# A nanobody against a Streptomyces SRPBCC family protein

On this SRPBCC family protein from Streptomyces, the nanobody covers a surface of helices, neighbouring strands and acidic loops, where aromatic and aliphatic side chains lie among charged ones.

Target sequence: MTATLHSEGDRQTLRFERDYRHPHGEVWRAVTDPELMGGWFPARVDRADGEPAPGTELTFTFEGDEEPPTHGTVLEFDEPSVFAFTWDGDTIRVELADTGENAAEGEGRCRLTLTASFEGREWAVRNAAGWHICLDLLKSVLEGREPKVSVGRRQSQLLKEYESRFGRA

Starting nanobody: QWQLVESGGGLVQAGGSLRLSCTASGFTYFFYVMGWYRQTAGNEREWVAFITSDGVAYYADSVKGRFTISRDNAKNTVYLQMNSLKPEDTAVYYCATDILAFKTPVSWGQGTPVTVSS

Folding the sequences together gives this model.
């Protein structure tokens, strides 16, 4: 369940793959509805009312109000399969595939691929640990459970894991 | 709301050492890490180091081996020990809180100037 890292010059791309035991449409709503995103995405996401489309502006707000919000733009919104956007200089792309060919009614499986692209190799370990935790939290959202309070120990474990994978390769 | 107060900056000759401190107060969110950034005139702030709540430290390549970040959780204080200082380390140093997965900190201190003379 750990990310792979690909580099092209200064541009770094992390790629995560996750299998969720939930219907494709349920996962789509969890990753595209700003209200549900609040349970797993690392910032509050705000956008204009209506259906998002390429060019739709996004505003990202952190807990507290000491810093101004950050901004982004929707790049792709191909329901129910692709949601991609910028976040300042980063690009985040979520792709879903229905993998529940034999699922019973009300059950399903969905493969999620998240890519995060950014400049600077020094961010790779930190960004990998962060997105890994976010995708673990997405599982809690889909299960209707509250996130665990002790995320900090998980941060340290994942930072060590990704440092071993990326900094020693 | 976070309040971050830096101290320990000053003037030092190349090859010297300084120790910066950052005392935090306010609400703590488990996703946050604490770190140091620095800024030279006319440039954007650049990341220097961060440390997790349980003491795991990470460094930018430009300072690795020369700087050490540490923390005292009982005092809500983070330290940056800067050794073998170079004129290129001259900057205003800022303590910050961060969220992993994104480069921009969510809170900043006032900054403490460091000047390294040749």
């Amino acid at each position: 369940m750990t990310a792979t890292l690909h580099s092209e010059g200064d541009r770094q791309t992390l790629r995560f793959e996750r299998d969720y035991r939930h219907p494709h449409g349920e996962v789509w709503r969890a990753v595209t509805d700003p209200e549900l995103m609040g349970g797993w995405f690392p910032a509050r996401v705000d956008r204009a009312d209506g259906e998002p489309a390429p060019g739709t502006e996004l505003t990202f707000t952190f807990e507290g109000d000491e810093e101004p919000p950050t901004h982004g733009t929707v790049l792709e919104f191909d329901e129910p399969s692709v949601f991609a956007f910028t976040w300042d200089g980063d690009t985040i792309r979520v792709e879903l595939a229905d993998t529940g060919e034999n699922a019973a009614e009300g059950e399903g499986r969905c493969r999620l691929t998240l890519t995060a692209s950014f400049e600077g190799r020094e961010w790779a370990v930190r960004n990998a640990a962060g997105w890994h935790i976010c995708l673990d939290l997405l599982k809690s959202v889909l299960e209707g459970r509250e996130p665990k309070v002790s995320v900090g120990r998980r941060q340290s474990q994942l930072l060590k894991e990704y440092e071993s994978r990326f900094g020693r390769a | 709301q976070w309040q971050l107060v830096e101290s320990g900056g000053g003037l030092v000759q190349a090859g010297g050492s300084l120790r910066l401190s950052c005392t935090a107060s306010g609400f703590t969110y488990f996703f946050y890490v604490m770190g140091w950034y620095r800024q030279t005139a006319g440039n954007e702030r650049e990341w220097v180091a961060f440390i997790t709540s349980d003491g795991v430290a990470y460094y930018a390549d430009s300072v690795k081996g020369r700087f050490t970040i540490s923390r005292d959780n009982a005092k809500n204080t983070v330290y940056l020990q800067m050794n073998s200082l170079k004129p290129e380390d001259t900057a205003v140093y800022y303590c910050a809180t961060d969220i992993l997965a994104f480069k921009t900190p969510v809170s900043w201190g006032q900054g403490t100037p460091v000047t390294v003379s040749s």

Residues are numbered sequentially along each chain, without an antibody numbering scheme. Every structure and effect reported here comes from computation rather than measurement. Each mutant is made from, and compared with, the best design so far, called the reference.

## Leucine in place of Tyr58, tyrosine in place of Lys103

The binder's Tyr58, in CDR2, rests against target Leu159 and Glu163. Its Lys103, in CDR3, lies against target Trp123 and hydrogen-bonds to the backbone of Glu119. With leucine at 58 and tyrosine at 103, computed binding goes down. The mutant cannot be placed reliably on the target, and the effects of the two replacements cannot be separated.

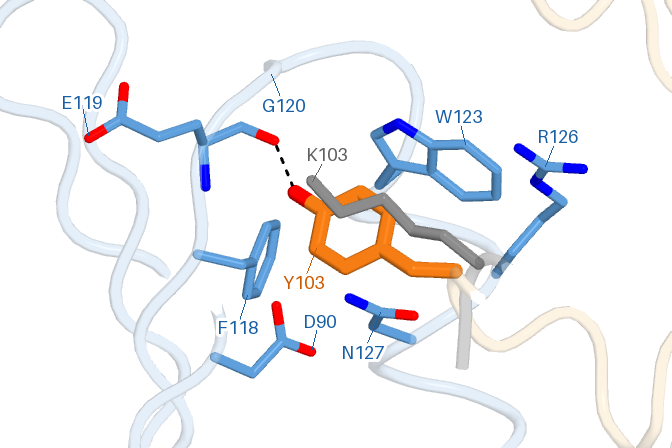
Tyrosine (orange) in place of Lys103 (gray), with target residues in blue, including Asp90, Glu119 and Trp123. Throughout, dashed lines are the polar contacts of just the one model drawn; some don't hold up in repeat predictions, and the text doesn't count them.

## Asparagine in place of Leu100

Leu100 of CDR3 nestles among the target's Arg126, Gln155 and Leu159. Asparagine here lowers computed binding. No dependable model of the complex emerges, but a polar amide is probably a poor substitute for leucine against the hydrocarbon parts of these side chains.

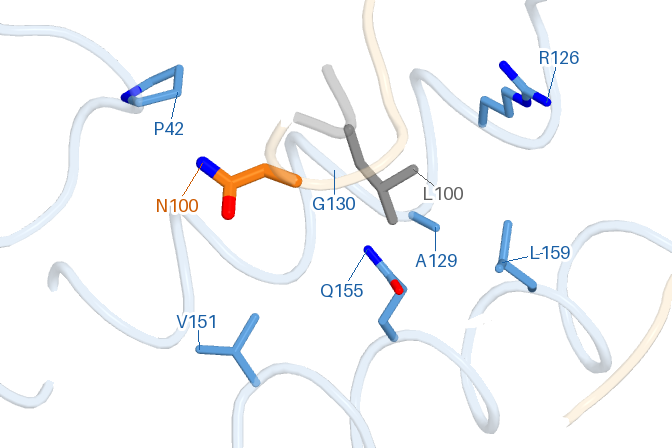
Asparagine in place of Leu100, with target Arg126, Gln155 and Leu159.

## Arginine in place of Phe30

In CDR1, Phe30 touches target Val149. When arginine takes its place, computed binding goes up, and this mutant becomes the reference.

Arg30 lies against target Val151 and hydrogen-bonds to the backbone of Gly39. Arginine may suit this spot because its stem offers nonpolar contact while its tip can donate a hydrogen bond, which a phenyl ring cannot. Elsewhere, binder Thr52 and Val56 settle against target Ser156, while some packing against Trp123 and Arg126 is lost.

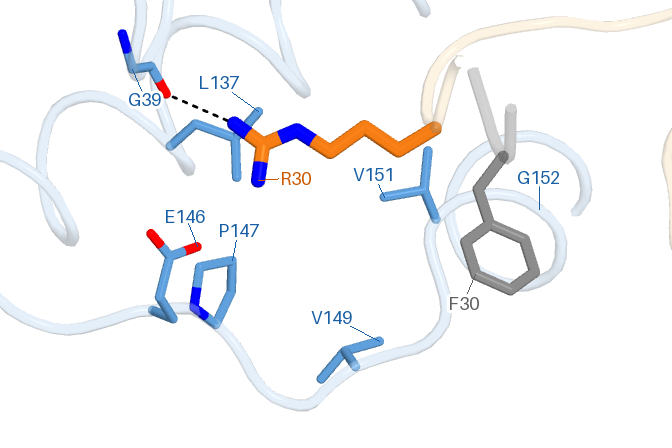
Arginine in place of Phe30, with target Gly39, Val149 and Val151.

## Tyrosine in place of Lys103

Tyrosine now replaces binder Lys103 alone, removing the side chain that reaches target Glu119 and Trp123. Computed binding falls sharply. The mutant's position on the target is uncertain, so the explanation rests on the old contacts: a rigid ring probably cannot reproduce the reach and bonding of lysine's flexible, charged chain.

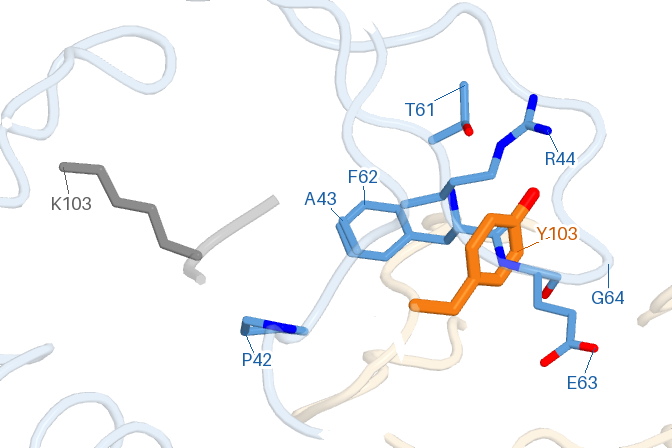
Tyrosine in place of Lys103, with the mutant overlaid on the earlier design's pose and target Pro42, Phe62 and Glu63 drawn.

## Tyrosine in place of Asp54

Asp54 of CDR2 forms a hydrogen bond with target Ser156. Exchanging it for tyrosine brings a large drop in computed binding. No trustworthy arrangement is predicted, leaving open whether the ring's bulk or the loss of the acidic group matters more.

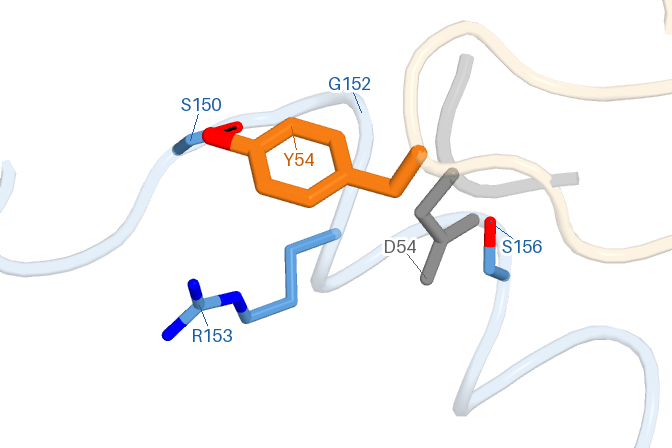
Tyrosine in place of Asp54, with target Arg153 and Ser156.

## Glutamate in place of Asp54, methionine in place of Tyr58

Two CDR2 residues change together. Asp54 bonds to target Ser156, while Tyr58 touches target Leu159 and Glu163 and hydrogen-bonds to the backbone of Lys160. With glutamate and methionine in their respective places, computed binding rises, and both join Arg30 in the reference.

Glu54 lies against target Arg153 and Ser156, without the old hydrogen bond, and Met58 meets target Val125. Binder Phe31, Val56 and Leu100 gain contact with target Phe41, Leu159 and Arg126, respectively. A longer acid may complement the nearby arginine, and flexible methionine may fit well against valine, but neither replacement can be credited alone.

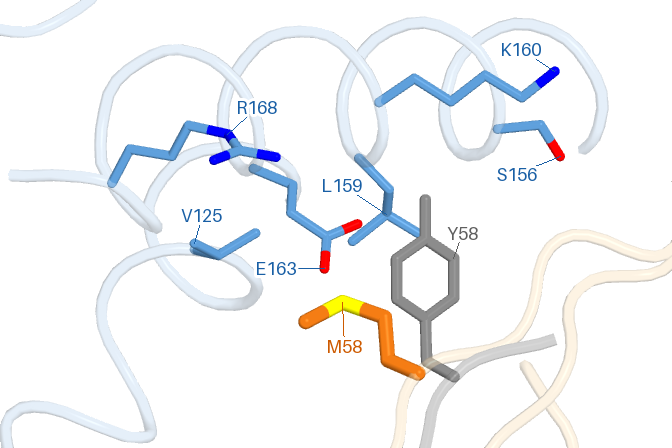
Methionine in place of Tyr58, with target Val125, Leu159, Lys160 and Glu163.

## Isoleucine in place of Leu100

Isoleucine has the same size as binder Leu100, which contacts target Arg126, Gln155 and Leu159, but branches closer to the backbone. Computed binding goes down with this replacement.

Ile100 keeps the first two partners and adds target Ala129 and Gly130, but no longer reaches Leu159. In CDR1, Tyr29 and Arg30 also lose hydrogen bonds to the target backbone. Together with the asparagine mutant, this suggests that leucine's shape matters as well as its nonpolar character.

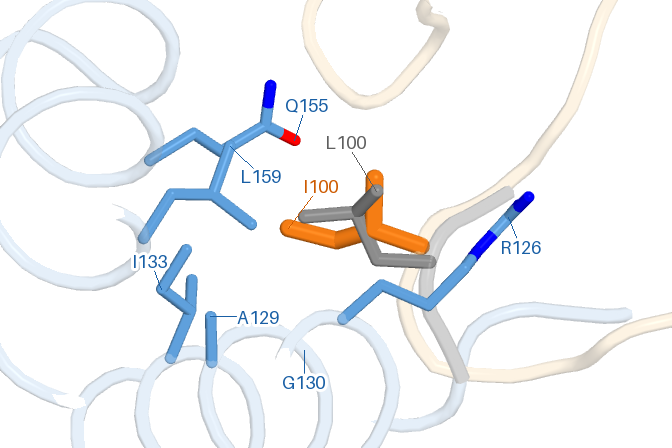
Isoleucine in place of Leu100, with target Arg126, Ala129, Gly130, Gln155 and Leu159.

## Tryptophan in place of Met58

The binder's Met58 rests on target Val125. Putting tryptophan there reduces computed binding. The indole retains that contact and extends to target Leu159 and Glu163, yet binder Val56 parts from Leu159 and binder Phe31 from target Phe41. The large ring may win its own contacts at the expense of the fit elsewhere.

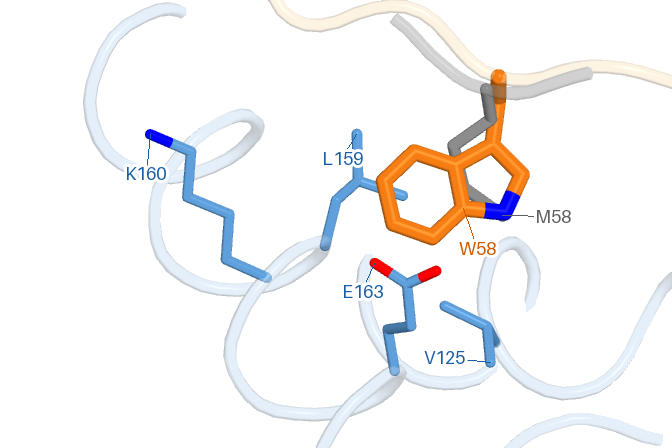
Tryptophan in place of Met58, with target Val125, Leu159 and Glu163.

## Arginine in place of Phe102

Phe102 of CDR3 sits among target Phe62, Thr70, Trp87 and Asp88, and its backbone hydrogen-bonds to Arg126. Arginine at this position raises computed binding and is carried into the reference.

Arg102 keeps all these contacts except Thr70. Its neighbours gain hydrogen bonds through their backbones: binder Ala101 to target Trp87, and binder Lys103 and Thr104 to target Asp88. A flexible, positive side chain plausibly lets the loop settle against this acidic edge, although Arg102 itself shows no salt bridge.

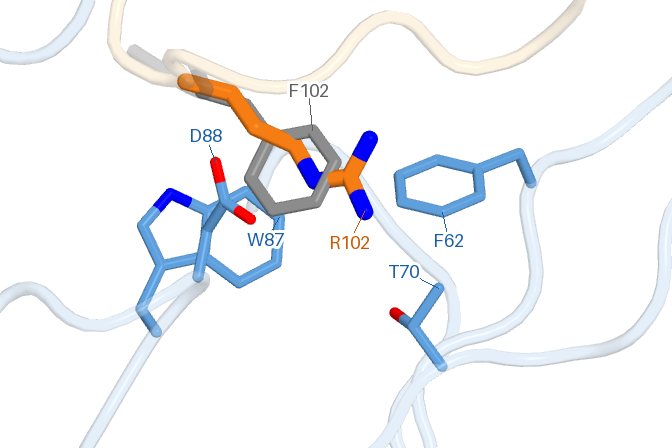
Arginine in place of Phe102, with target Phe62, Thr70, Trp87 and Asp88.

## Isoleucine in place of Lys103

In the present reference, binder Lys103 forms a salt bridge with target Asp90 and a backbone hydrogen bond to Asp88, besides its contacts with Glu119 and Trp123. On replacement with isoleucine, computed binding goes down steeply.

Ile103 touches target Gly89, Asp90, Phe118 and Trp123, and its backbone bonds to Asp90. The salt bridge and the bond to Glu119 are gone, however, and hydrogen bonds shift along CDR3. Added packing apparently cannot make up for the missing amino group.

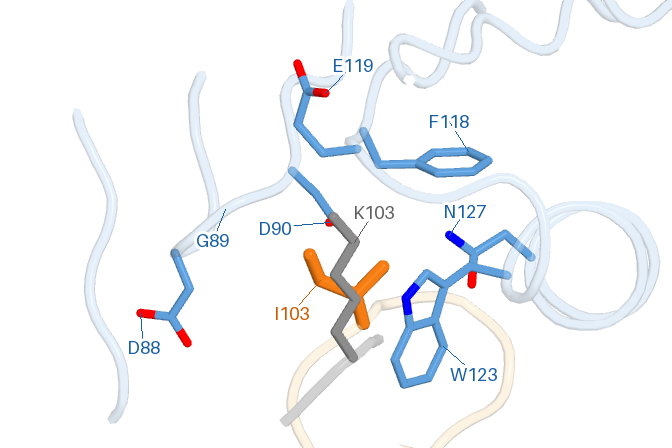
Isoleucine in place of Lys103, with target Asp90, Phe118, Glu119 and Trp123.

## Tyrosine in place of Arg102

Tyrosine returns a ring to the site where binder Arg102 meets target Phe62, Trp87 and Asp88. The result is lower computed binding.

Tyr102 reaches target Thr70 and hydrogen-bonds to Asp88, but binder Phe31 loses target Phe41 and Pro42, and binder Ile99 also loses Pro42. Both aromatic residues tried here trail arginine, perhaps because they lack its charge or flexibility.

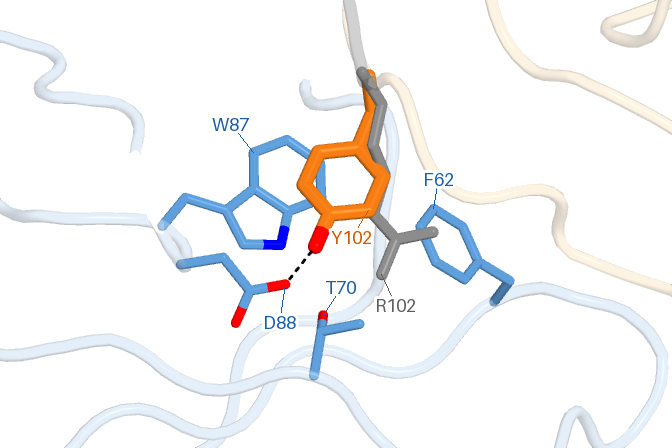
Tyrosine in place of Arg102, with target Phe62, Thr70, Trp87 and Asp88.

## Glycine in place of Ser53

Ser53 of CDR2 only grazes target Gly152. With glycine instead, computed binding is essentially unchanged, and the reference keeps serine. Gly53 makes no persistent contact with the target, so the serine side chain probably contributes little.

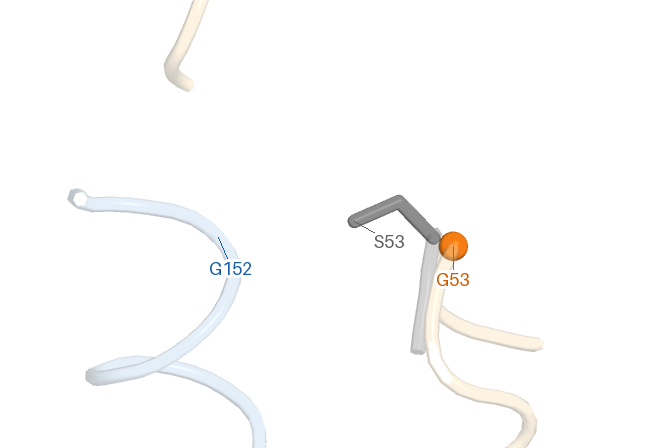
Glycine in place of Ser53, with target Gly152.

## Tyrosine in place of Lys103, beside Arg102

Tyrosine again replaces binder Lys103, this time in the loop carrying Arg102, where the lysine engages target Asp88, Asp90, Glu119 and Trp123. Computed binding drops far below that of the reference.

Tyr103 stays against target Trp123 and hydrogen-bonds to Asp90, while binder Ala101 and Thr104 lose their backbone bonds to target Trp87 and Asp88. A neutral hydroxyl seems an inadequate substitute for lysine's charge, and the ring may also disturb the loop.

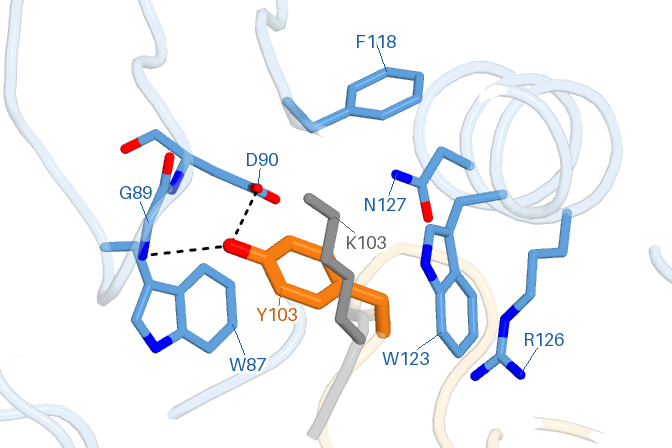
Tyrosine in place of Lys103, with target Trp87, Asp90 and Trp123.

## Isoleucine in place of Arg30, leucine in place of Lys103

This mutant exchanges two positive binder residues for aliphatic ones: Arg30, which contacts target Gly39 and Val151, and Lys103, the partner of target Asp90 and Glu119. Computed binding goes down by a wide margin.

Ile30 still touches target Val151 and Leu103 still touches target Trp123, but the polar bonds at both positions vanish. The single replacements of Lys103 suggest that its loss could explain much of the fall; the share due to Ile30 is unknown.

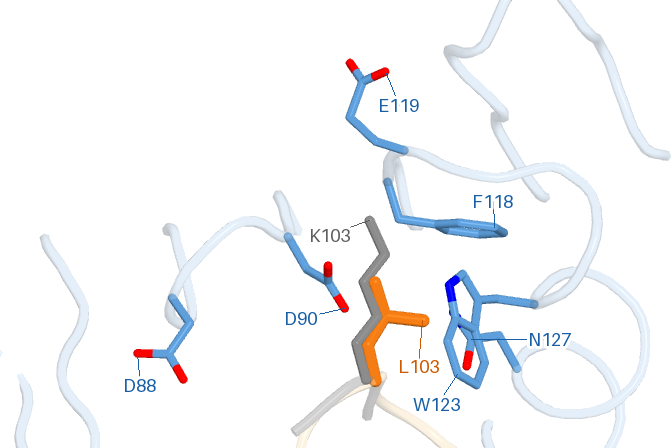
Leucine in place of Lys103, with target Asp90, Glu119 and Trp123.

## Arginine in place of Val106

Val106 of CDR3 lies against target Phe62 and Asp65. With arginine there, computed binding declines.

Arg106 preserves both contacts and adds a salt bridge to target Asp65 and hydrogen bonds to the backbone of Glu67 and Pro68. Other polar bonds form elsewhere, although binder Ile99 loses its backbone bond to target Arg126. The contacts do not readily explain the decline.

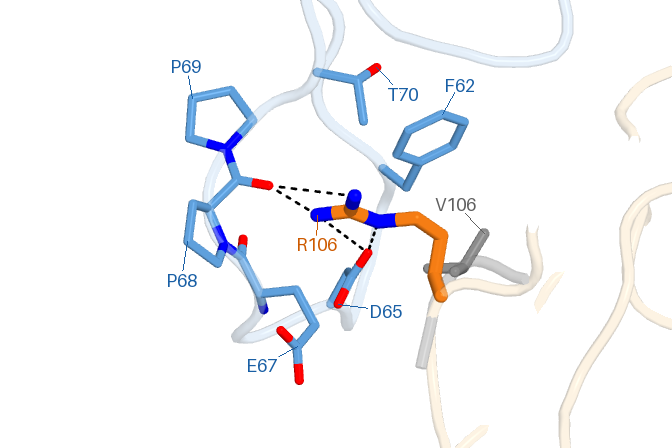
Arginine in place of Val106, with target Phe62, Asp65, Glu67 and Pro68.

## The resulting nanobody

The best design of the series carries Arg30, Glu54, Met58 and Arg102. Its computed binding is far above that of the starting nanobody, and its interface is predicted with confidence.

Final sequence: QWQLVESGGGLVQAGGSLRLSCTASGFTYRFYVMGWYRQTAGNEREWVAFITSEGVAMYADSVKGRFTISRDNAKNTVYLQMNSLKPEDTAVYYCATDILARKTPVSWGQGTPVTVSS

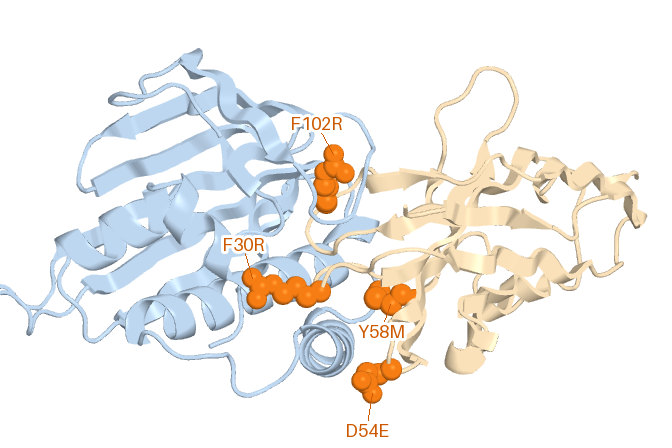
The whole final complex, with the target in pale blue, the binder in pale orange and side chains that differ from the start as orange spheres.

## What this target asks of a binder

The predictions favor an interface built around CDR3. Their clearest preference is for lysine at binder position 103, pairing with target Asp90, bonding to the Glu119 backbone and lying against Trp123. They favor leucine at 100, reaching target Leu159, and arginine over phenylalanine or tyrosine at 102, beside target Phe62, Trp87 and Asp88. Binder Asp98, Ile99 and Ala101 also contact the target, though their preferences are untested.

In CDR1, the models prefer arginine to phenylalanine at 30, where it bonds to the target backbone. In CDR2, they favor glutamate at 54 together with methionine at 58, while position 53 accepts serine or glycine.

Predicted binding suffers most with tyrosine or an aliphatic residue at binder position 103, or tyrosine at 54. It also goes down with asparagine or isoleucine at 100, tryptophan at 58 and arginine at 106. Several of these replacements add local contacts while others disappear elsewhere, so the predictions favor side chains that fit their own site and preserve the surrounding interface.